The binder covers a mostly helical face of a STAS domain-containing protein from Methylocystaceae, where leucines, valines and alanines lie among glutamines and arginines. Structures and outcomes here are computed rather than measured, and each change in binding reflects how a prediction rates that variant's interface.

Target sequence: MDGSNICSGDALVLPEALDLREAAPLAARLLSCRGEQLRIDASNVKKIGVQCIQVIVSAYLTWERDGVTLSLVEPSREFREAFATVGLDISKFTEKEVTK

Starting binder, a 79-residue minibinder: PSLEEKAEEIFAKYRGTDEHLALQAELSQALEEEFEEKGPEAVEKLSEDLNFLIKYYKKGMSFEEAEREVLKKIRKYLQ

Predicted starting complex, target first:
Amino acid sequence: MDGSNICSGDALVLPEALDLREAAPLAARLLSCRGEQLRIDASNVKKIGVQCIQVIVSAYLTWERDGVTLSLVEPSREFREAFATVGLDISKFTEKEVTK
Amino acid sequence: PSLEEKAEEIFAKYRGTDEHLALQAELSQALEEEFEEKGPEAVEKLSEDLNFLIKYYKKGMSFEEAEREVLKKIRKYLQ
């Protein structure tokens, strides 16, 4: 029960199923991490619904406005396919290798 | 309060703030409460139709346009 936690240092690991009912808990979890750099590990995801996709998109927009990095890491095939189905370019949400 | 009333209050609270995650969190909580009250079938269909943040991200839809679209869809499903 200390507050230093699940957001700093390690990736936030998403569960296998992110259906409608998981949207509120996921949003609450992400809000608790606001202001901190965050990596979201989507490697275990087998399915994700529209509301959970919107939670992730809204978090990305919020972190972007705050000037703090939020990125998807290791997205599963199913996660990538869900983003593509709704017309989102997932590469905007993953860590980018910038060649300067 | 009805889902419509909850959504109206949520959008009024966050108008002009760009607090997208906070808005989505409260809307997601309101949908969870609706799920508990009315069961999964009605809410799952509504949840698929409430894709406004994806549209906002993709199309540059304004906050006000997103608010109107969400409330219109909620009103349609509540009728």

Binder helices 2, 3 and 4 make most of the contacts. Each design adds mutations to the running best, initially this starting binder.

## Design 1

Given Thr17→Glu, Gln24→His and Ile54→Thr, the variant is expected to fall short of the running best in binding. His24 lacks the old hydrogen bond to target Gln51, while the smaller, polar Thr54 keeps target Val86 and Leu88 but loses target Ile53. Glu17 makes no lasting contact. Thinner hydrophobic packing may contribute, though no mutation is isolated.

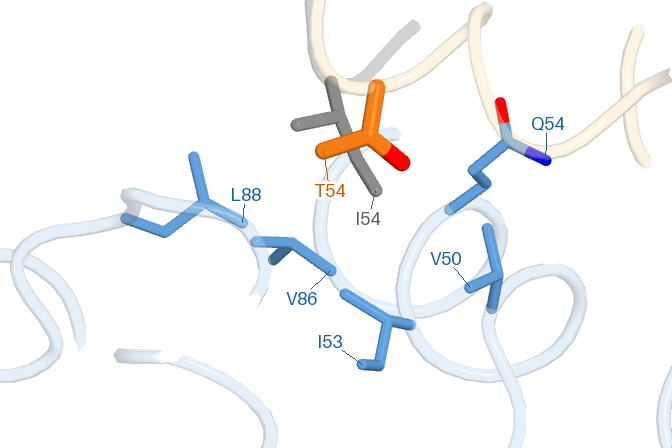
Ile54→Thr beside target Ile53, Gln54, Val86 and Leu88, with the old side chain gray, the new one orange and target residues blue. The close-ups each come from a single predicted structure, whose polar contacts are dashed; the discussion ignores those that don't recur across predictions.

## Design 2

According to the prediction, the Leu53→Ile variant binds better than the running best. This helix 4 residue keeps its contact and backbone hydrogen bond with target Gln54 and now also reaches target Val57 and Ser58. Branching nearer the backbone seems to fit the target helix more closely. Ile53 is carried forward.

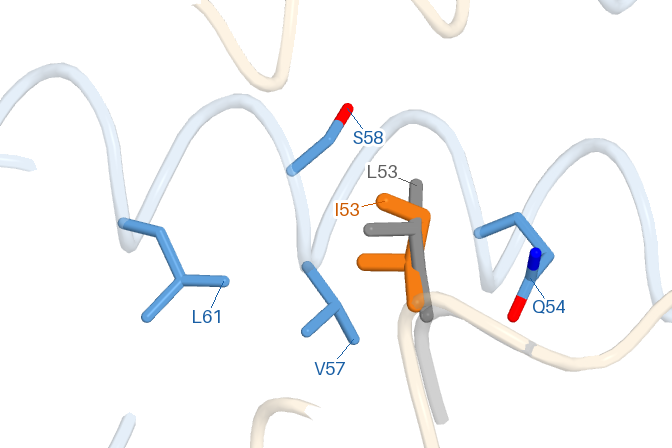
Leu53→Ile with target Gln54, Val57, Ser58 and Leu61.

## Design 3

In the computational screen, Leu50→Ala, Ile53→Lys and Tyr56→Leu are predicted to weaken binding greatly. The binder shifts, and its loop residue 50 loses backbone hydrogen bonds to target Gln51 and Gln54. Lys53 gives up target Val57 and Ser58, and Leu56 lets go of target Leu61. A charge probably suits the snug site at 53 poorly, but all three could contribute.

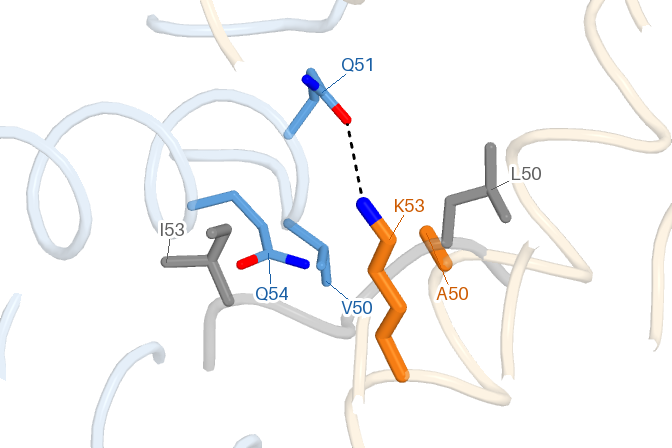
Ile53→Lys and Leu50→Ala near target Val50, Gln51 and Gln54, with the old binder laid onto the new pose.

## Design 4

The variant with Leu21→Arg, Asn51→Arg and Ile54→Leu is predicted to be strongly affinity-lowering. It has no reliable placement on the target, so its contacts cannot be read. Binder Leu21 normally sits among target Ala27, Leu30, Leu31 and Ala59, and burying a charge in that nonpolar pocket is a plausible cause.

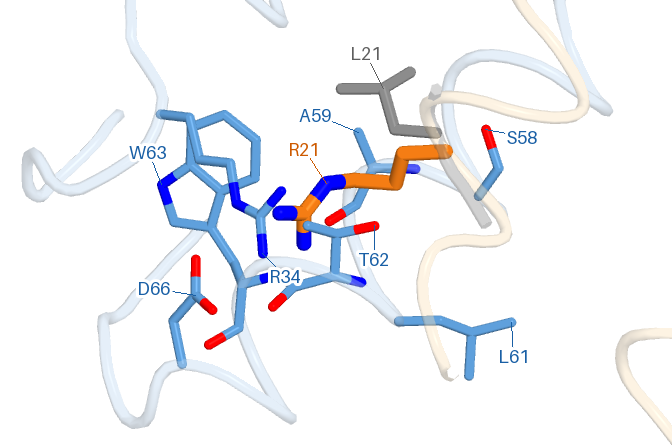
Leu21→Arg near target Arg34, Ala59, Thr62 and Trp63, with the variant laid onto the earlier design's pose.

## Design 5

The Gln24→Met variant shows essentially unchanged binding in the model. Methionine, in helix 2, gives up the hydrogen bond to target Gln51 but still lies against target Gln54, Val55 and Ser58. That bond appears dispensable when a flexible chain fills the same space. The running best keeps Gln24.

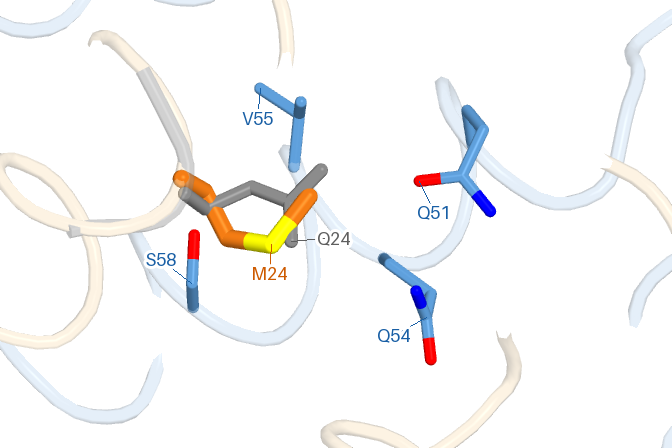
Gln24→Met with target Gln51, Gln54, Val55 and Ser58.

## Design 6

With His20→Leu, Ala22→Leu and Gln24→Leu, binding is expected to fall below that of the running best. Binder Leu22 gains contact with target Leu31, but positions 20 and 24 both lose target Ser58, and 24 loses its bond to target Gln51. Since methionine manages without that bond, poorer coverage of the target helix is the likelier cost.

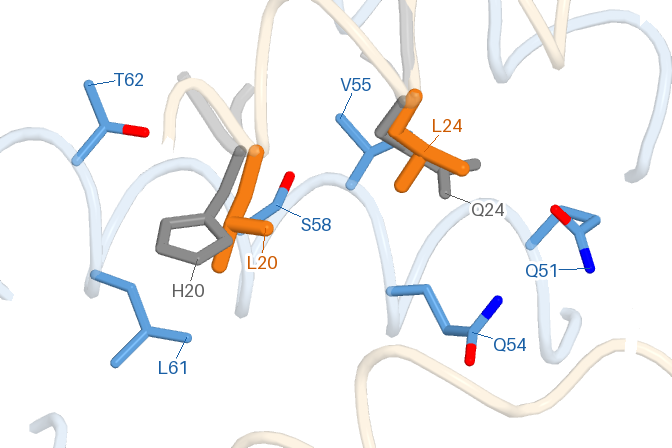
Gln24→Leu and His20→Leu with target Gln51, Gln54, Ser58 and Leu61.

## Design 7

The prediction has Asn51→Asp binding much like the running best. Both side chains only graze target Val50 and Gln54 from a binder loop, so the new charge probably has little to act on. It is not kept.

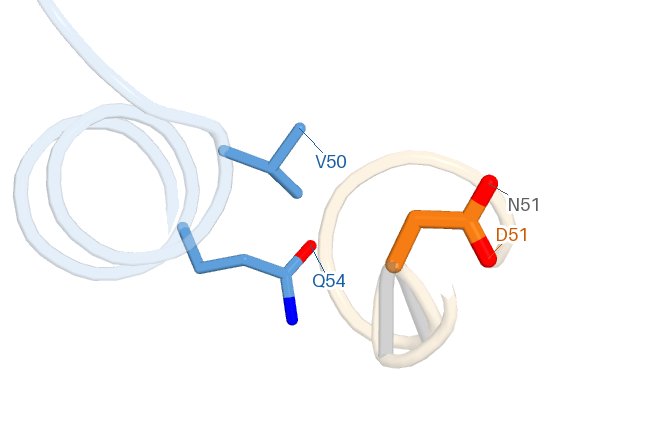
Asn51→Asp beside target Val50 and Gln54.

## Design 8

Ser28→Tyr, Leu31→Ala and Lys58→His are predicted to weaken binding sharply. Binder Ala31 no longer reaches target Leu20 or Gln51. The bulky Tyr28 extends to target Gln51, Gln54 and Val55, perhaps crowding binder Gln24, which loses its bond to Gln51 and its contact with Val55. His58 moves its hydrogen bond from the backbone of target Val86 to that of Gly87.

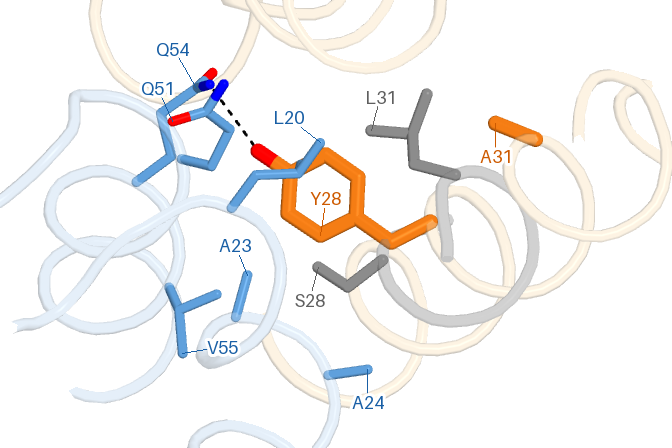
Ser28→Tyr and Leu31→Ala with target Leu20, Ala23, Gln51, Gln54 and Val55.

## Design 9

Ala22→Ile is computed to be affinity-preserving. Alanine just brushes target Leu31, and isoleucine brushes both it and target Arg34. The position seems too peripheral for extra bulk to matter, and Ala22 stays.

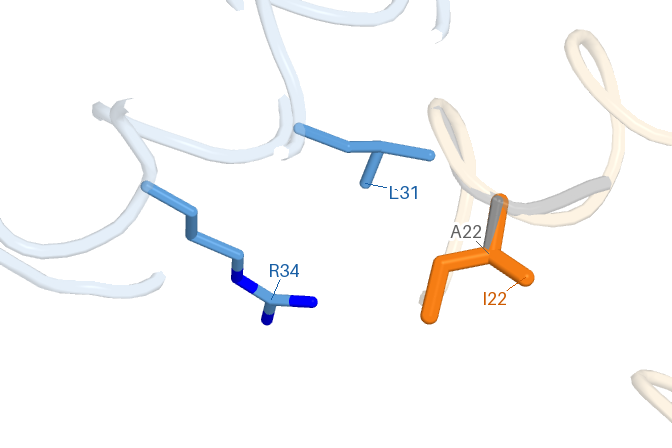
Ala22→Ile beside target Leu31 and Arg34.

## Design 10

The variant with Gln24→Glu, Val43→Ile and Tyr57→Trp shows much poorer predicted binding. Glu24 and Ile43 keep their predecessors' contacts, while Trp57 trades target Tyr60 for Lys92. Elsewhere, binder Ser47 loses target Leu20 and its backbone bond to target Gln51, and binder Ile54 loses target Ile53. Added bulk may unseat these neighbours, but the contacts identify no single cause.

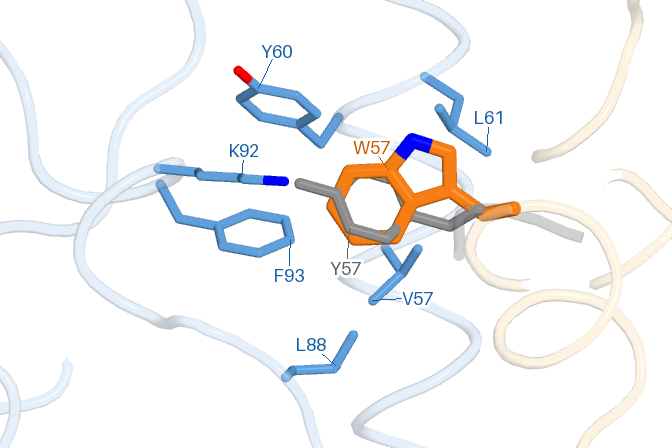
Tyr57→Trp among target Val57, Tyr60, Leu61, Leu88, Lys92 and Phe93.

## Design 11

Given Ala25→Ile, Gln29→Leu and Phe52→Leu, the variant is expected to trail the running best in binding. Ile25 and Leu29 settle against target Ala24, Ala27 and Ala28, and Leu52 makes a backbone hydrogen bond to target Gln54. However, binder Leu21 loses its backbone bond to target Thr62, and binder Glu32 its salt bridge to target Arg21. Larger side chains may be nudging helix 2 out of place.

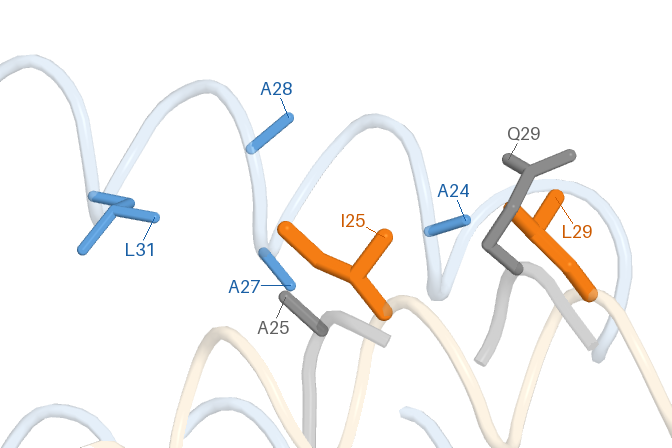
Ala25→Ile and Gln29→Leu with target Ala24, Ala27, Ala28 and Leu31.

## Design 12

According to the prediction, the variant with Ala22→Phe, Phe52→Tyr and Tyr57→Gln binds far worse than the running best. Phe22 meets target Leu31 and Tyr52 stays marginal. Gln57 only skims the patch around target Val57, Leu61 and Leu88 that tyrosine covered, and binder Ile53 loses some contact with target Gln54. A looser helix 4 may explain the drop.

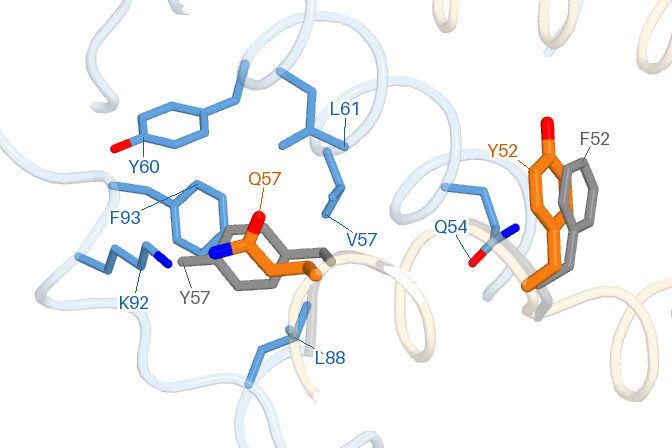
Tyr57→Gln and Phe52→Tyr with target Gln54, Val57, Leu61, Leu88 and Phe93.

## Design 13

In the screen, Ala25→Phe, Leu31→Asn and Glu32→Trp are predicted to weaken binding substantially. Phe25 spreads over target Ala24, Ala27 and Leu31, and Trp32 exchanges the salt bridge with target Arg21 for contact with target Leu20. Binder Asn31 loses target Leu20 and Gln51, as alanine did in design 8, suggesting that this position needs a sizeable nonpolar side chain.

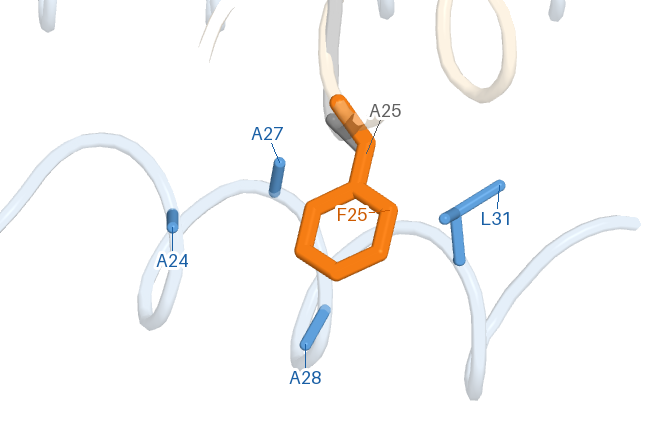
Ala25→Phe with target Ala24, Ala27, Ala28 and Leu31.

## Design 14

Leu21→Trp, Glu32→Met and Tyr56→Leu together are predicted to be strongly affinity-lowering. Trp21 loses target Ala27, Leu30 and Ala59 and the backbone bond to target Thr62, as though too large for the pocket. The binder shifts, and its His20 and Leu56 both lose target Leu61. Met32 touches target Leu20 in place of the salt bridge.

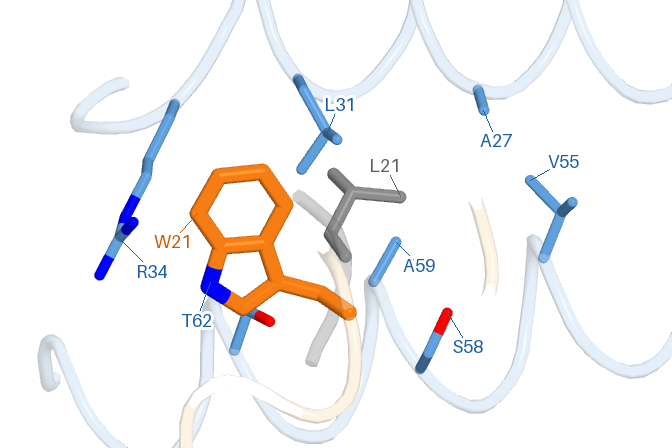
Leu21→Trp with target Ala27, Leu31, Ser58, Ala59 and Thr62.

## Design 15

The variant with Pro40→Phe, Phe52→Leu and Lys59→Gly shows better modelled binding. Proline in helix 3 had no stable contact, whereas Phe40 lies against target Leu20 and Arg21, and binder Phe35 now reaches Leu20 too. Leu52 bonds through its backbone to target Gln54, and Gly59 stays clear of the target. The gain comes despite binder Glu32 losing its salt bridge and binder Glu44 nearing the like-charged target Asp19.

Aromatic cover of target Leu20 is a plausible reason, especially as Leu52 also appears in design 11, but no variant isolates it. All three mutations are carried forward.

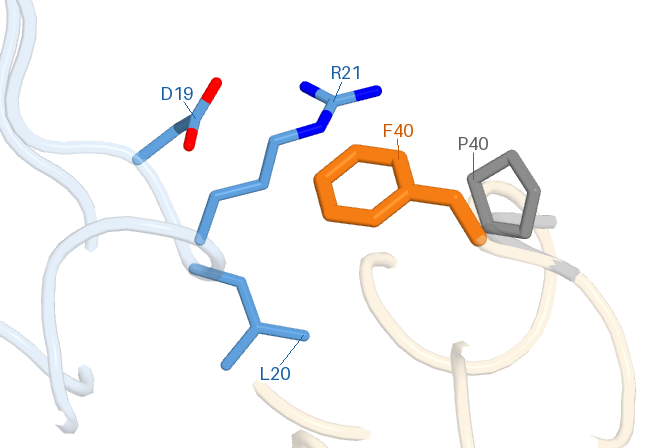
Pro40→Phe with target Asp19, Leu20 and Arg21.

## Design 16

Given Tyr57→Phe, the variant is expected to equal the running best in binding. The ring still covers target Val57, Leu61, Leu88 and Phe93, and adds target Tyr60 and Lys92. The hydroxyl therefore seems unnecessary, but Tyr57 stays.

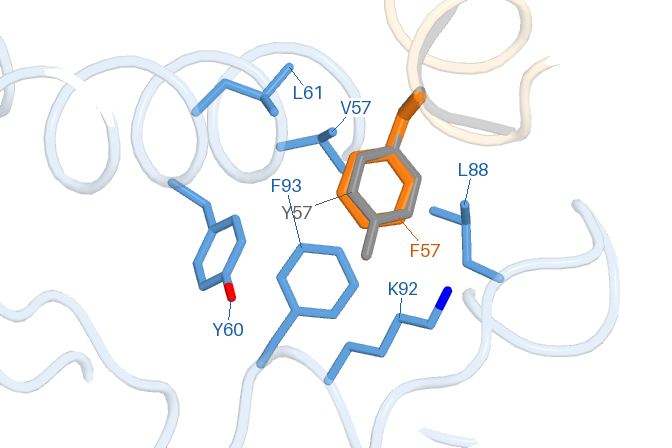
Tyr57→Phe among target Val57, Tyr60, Leu61, Leu88, Lys92 and Phe93.

## Design 17

The variant with Ser47→Ala, Asn51→Asp and Tyr57→Glu is predicted to bind about as well as the running best. Ala47 keeps target Leu20 and the backbone bond to target Gln51, and Asp51 remains peripheral. Glu57 loses target Leu61 but retains target Val57, Leu88 and Phe93 and forms a salt bridge with target Lys92. That pairing, unavailable to glutamine in design 12, may offset the missing ring. None of these mutations is kept.

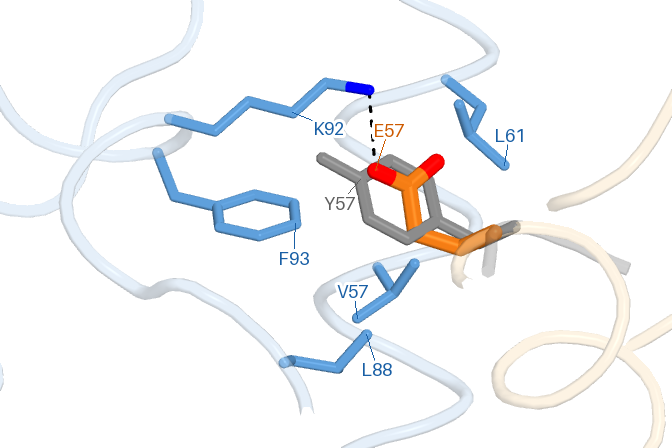
Tyr57→Glu with target Val57, Leu61, Leu88, Lys92 and Phe93.

## What the predictions favor

The overall best is design 15, which carries Pro40→Phe, Phe52→Leu, Leu53→Ile and Lys59→Gly and is predicted to bind far better than the start, with a confidently modelled interface.

Final sequence: PSLEEKAEEIFAKYRGTDEHLALQAELSQALEEEFEEKGFEAVEKLSEDLNLIIKYYKGGMSFEEAEREVLKKIRKYLQ

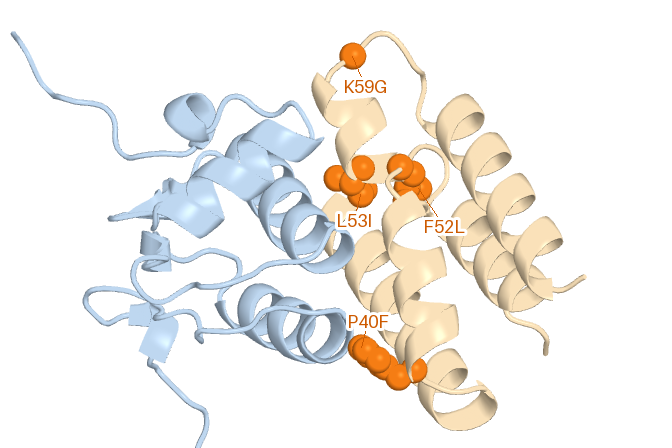
The final complex, with the target pale blue, the binder pale orange and side chains that differ from the start as orange spheres.

The predictions favor closely fitted nonpolar side chains: leucine at binder 21 in the pocket by target Leu30 and Ala59, and leucine at 31 with phenylalanines at 35 and 40 around target Leu20. On helix 4 they favor isoleucine at 53, the only improvement traced to a single mutation, along with Ile54 against target Ile53, Val86 and Leu88, and Tyr56 against target Leu61. The binder backbone from 47 to 54 should keep its hydrogen bonds to target Gln51 and Gln54.

Binder position 24 accepts glutamine or methionine, and 57 accepts tyrosine, phenylalanine or, in one combination, a glutamate paired with target Lys92. Single changes at binder 22 and 51 make little predicted difference. The changes to avoid, all inferred from combined mutations, are charge or great bulk at binder 21, lysine at 53, small or polar residues at 31, and large side chains at 25 and 28, which face the target's alanines.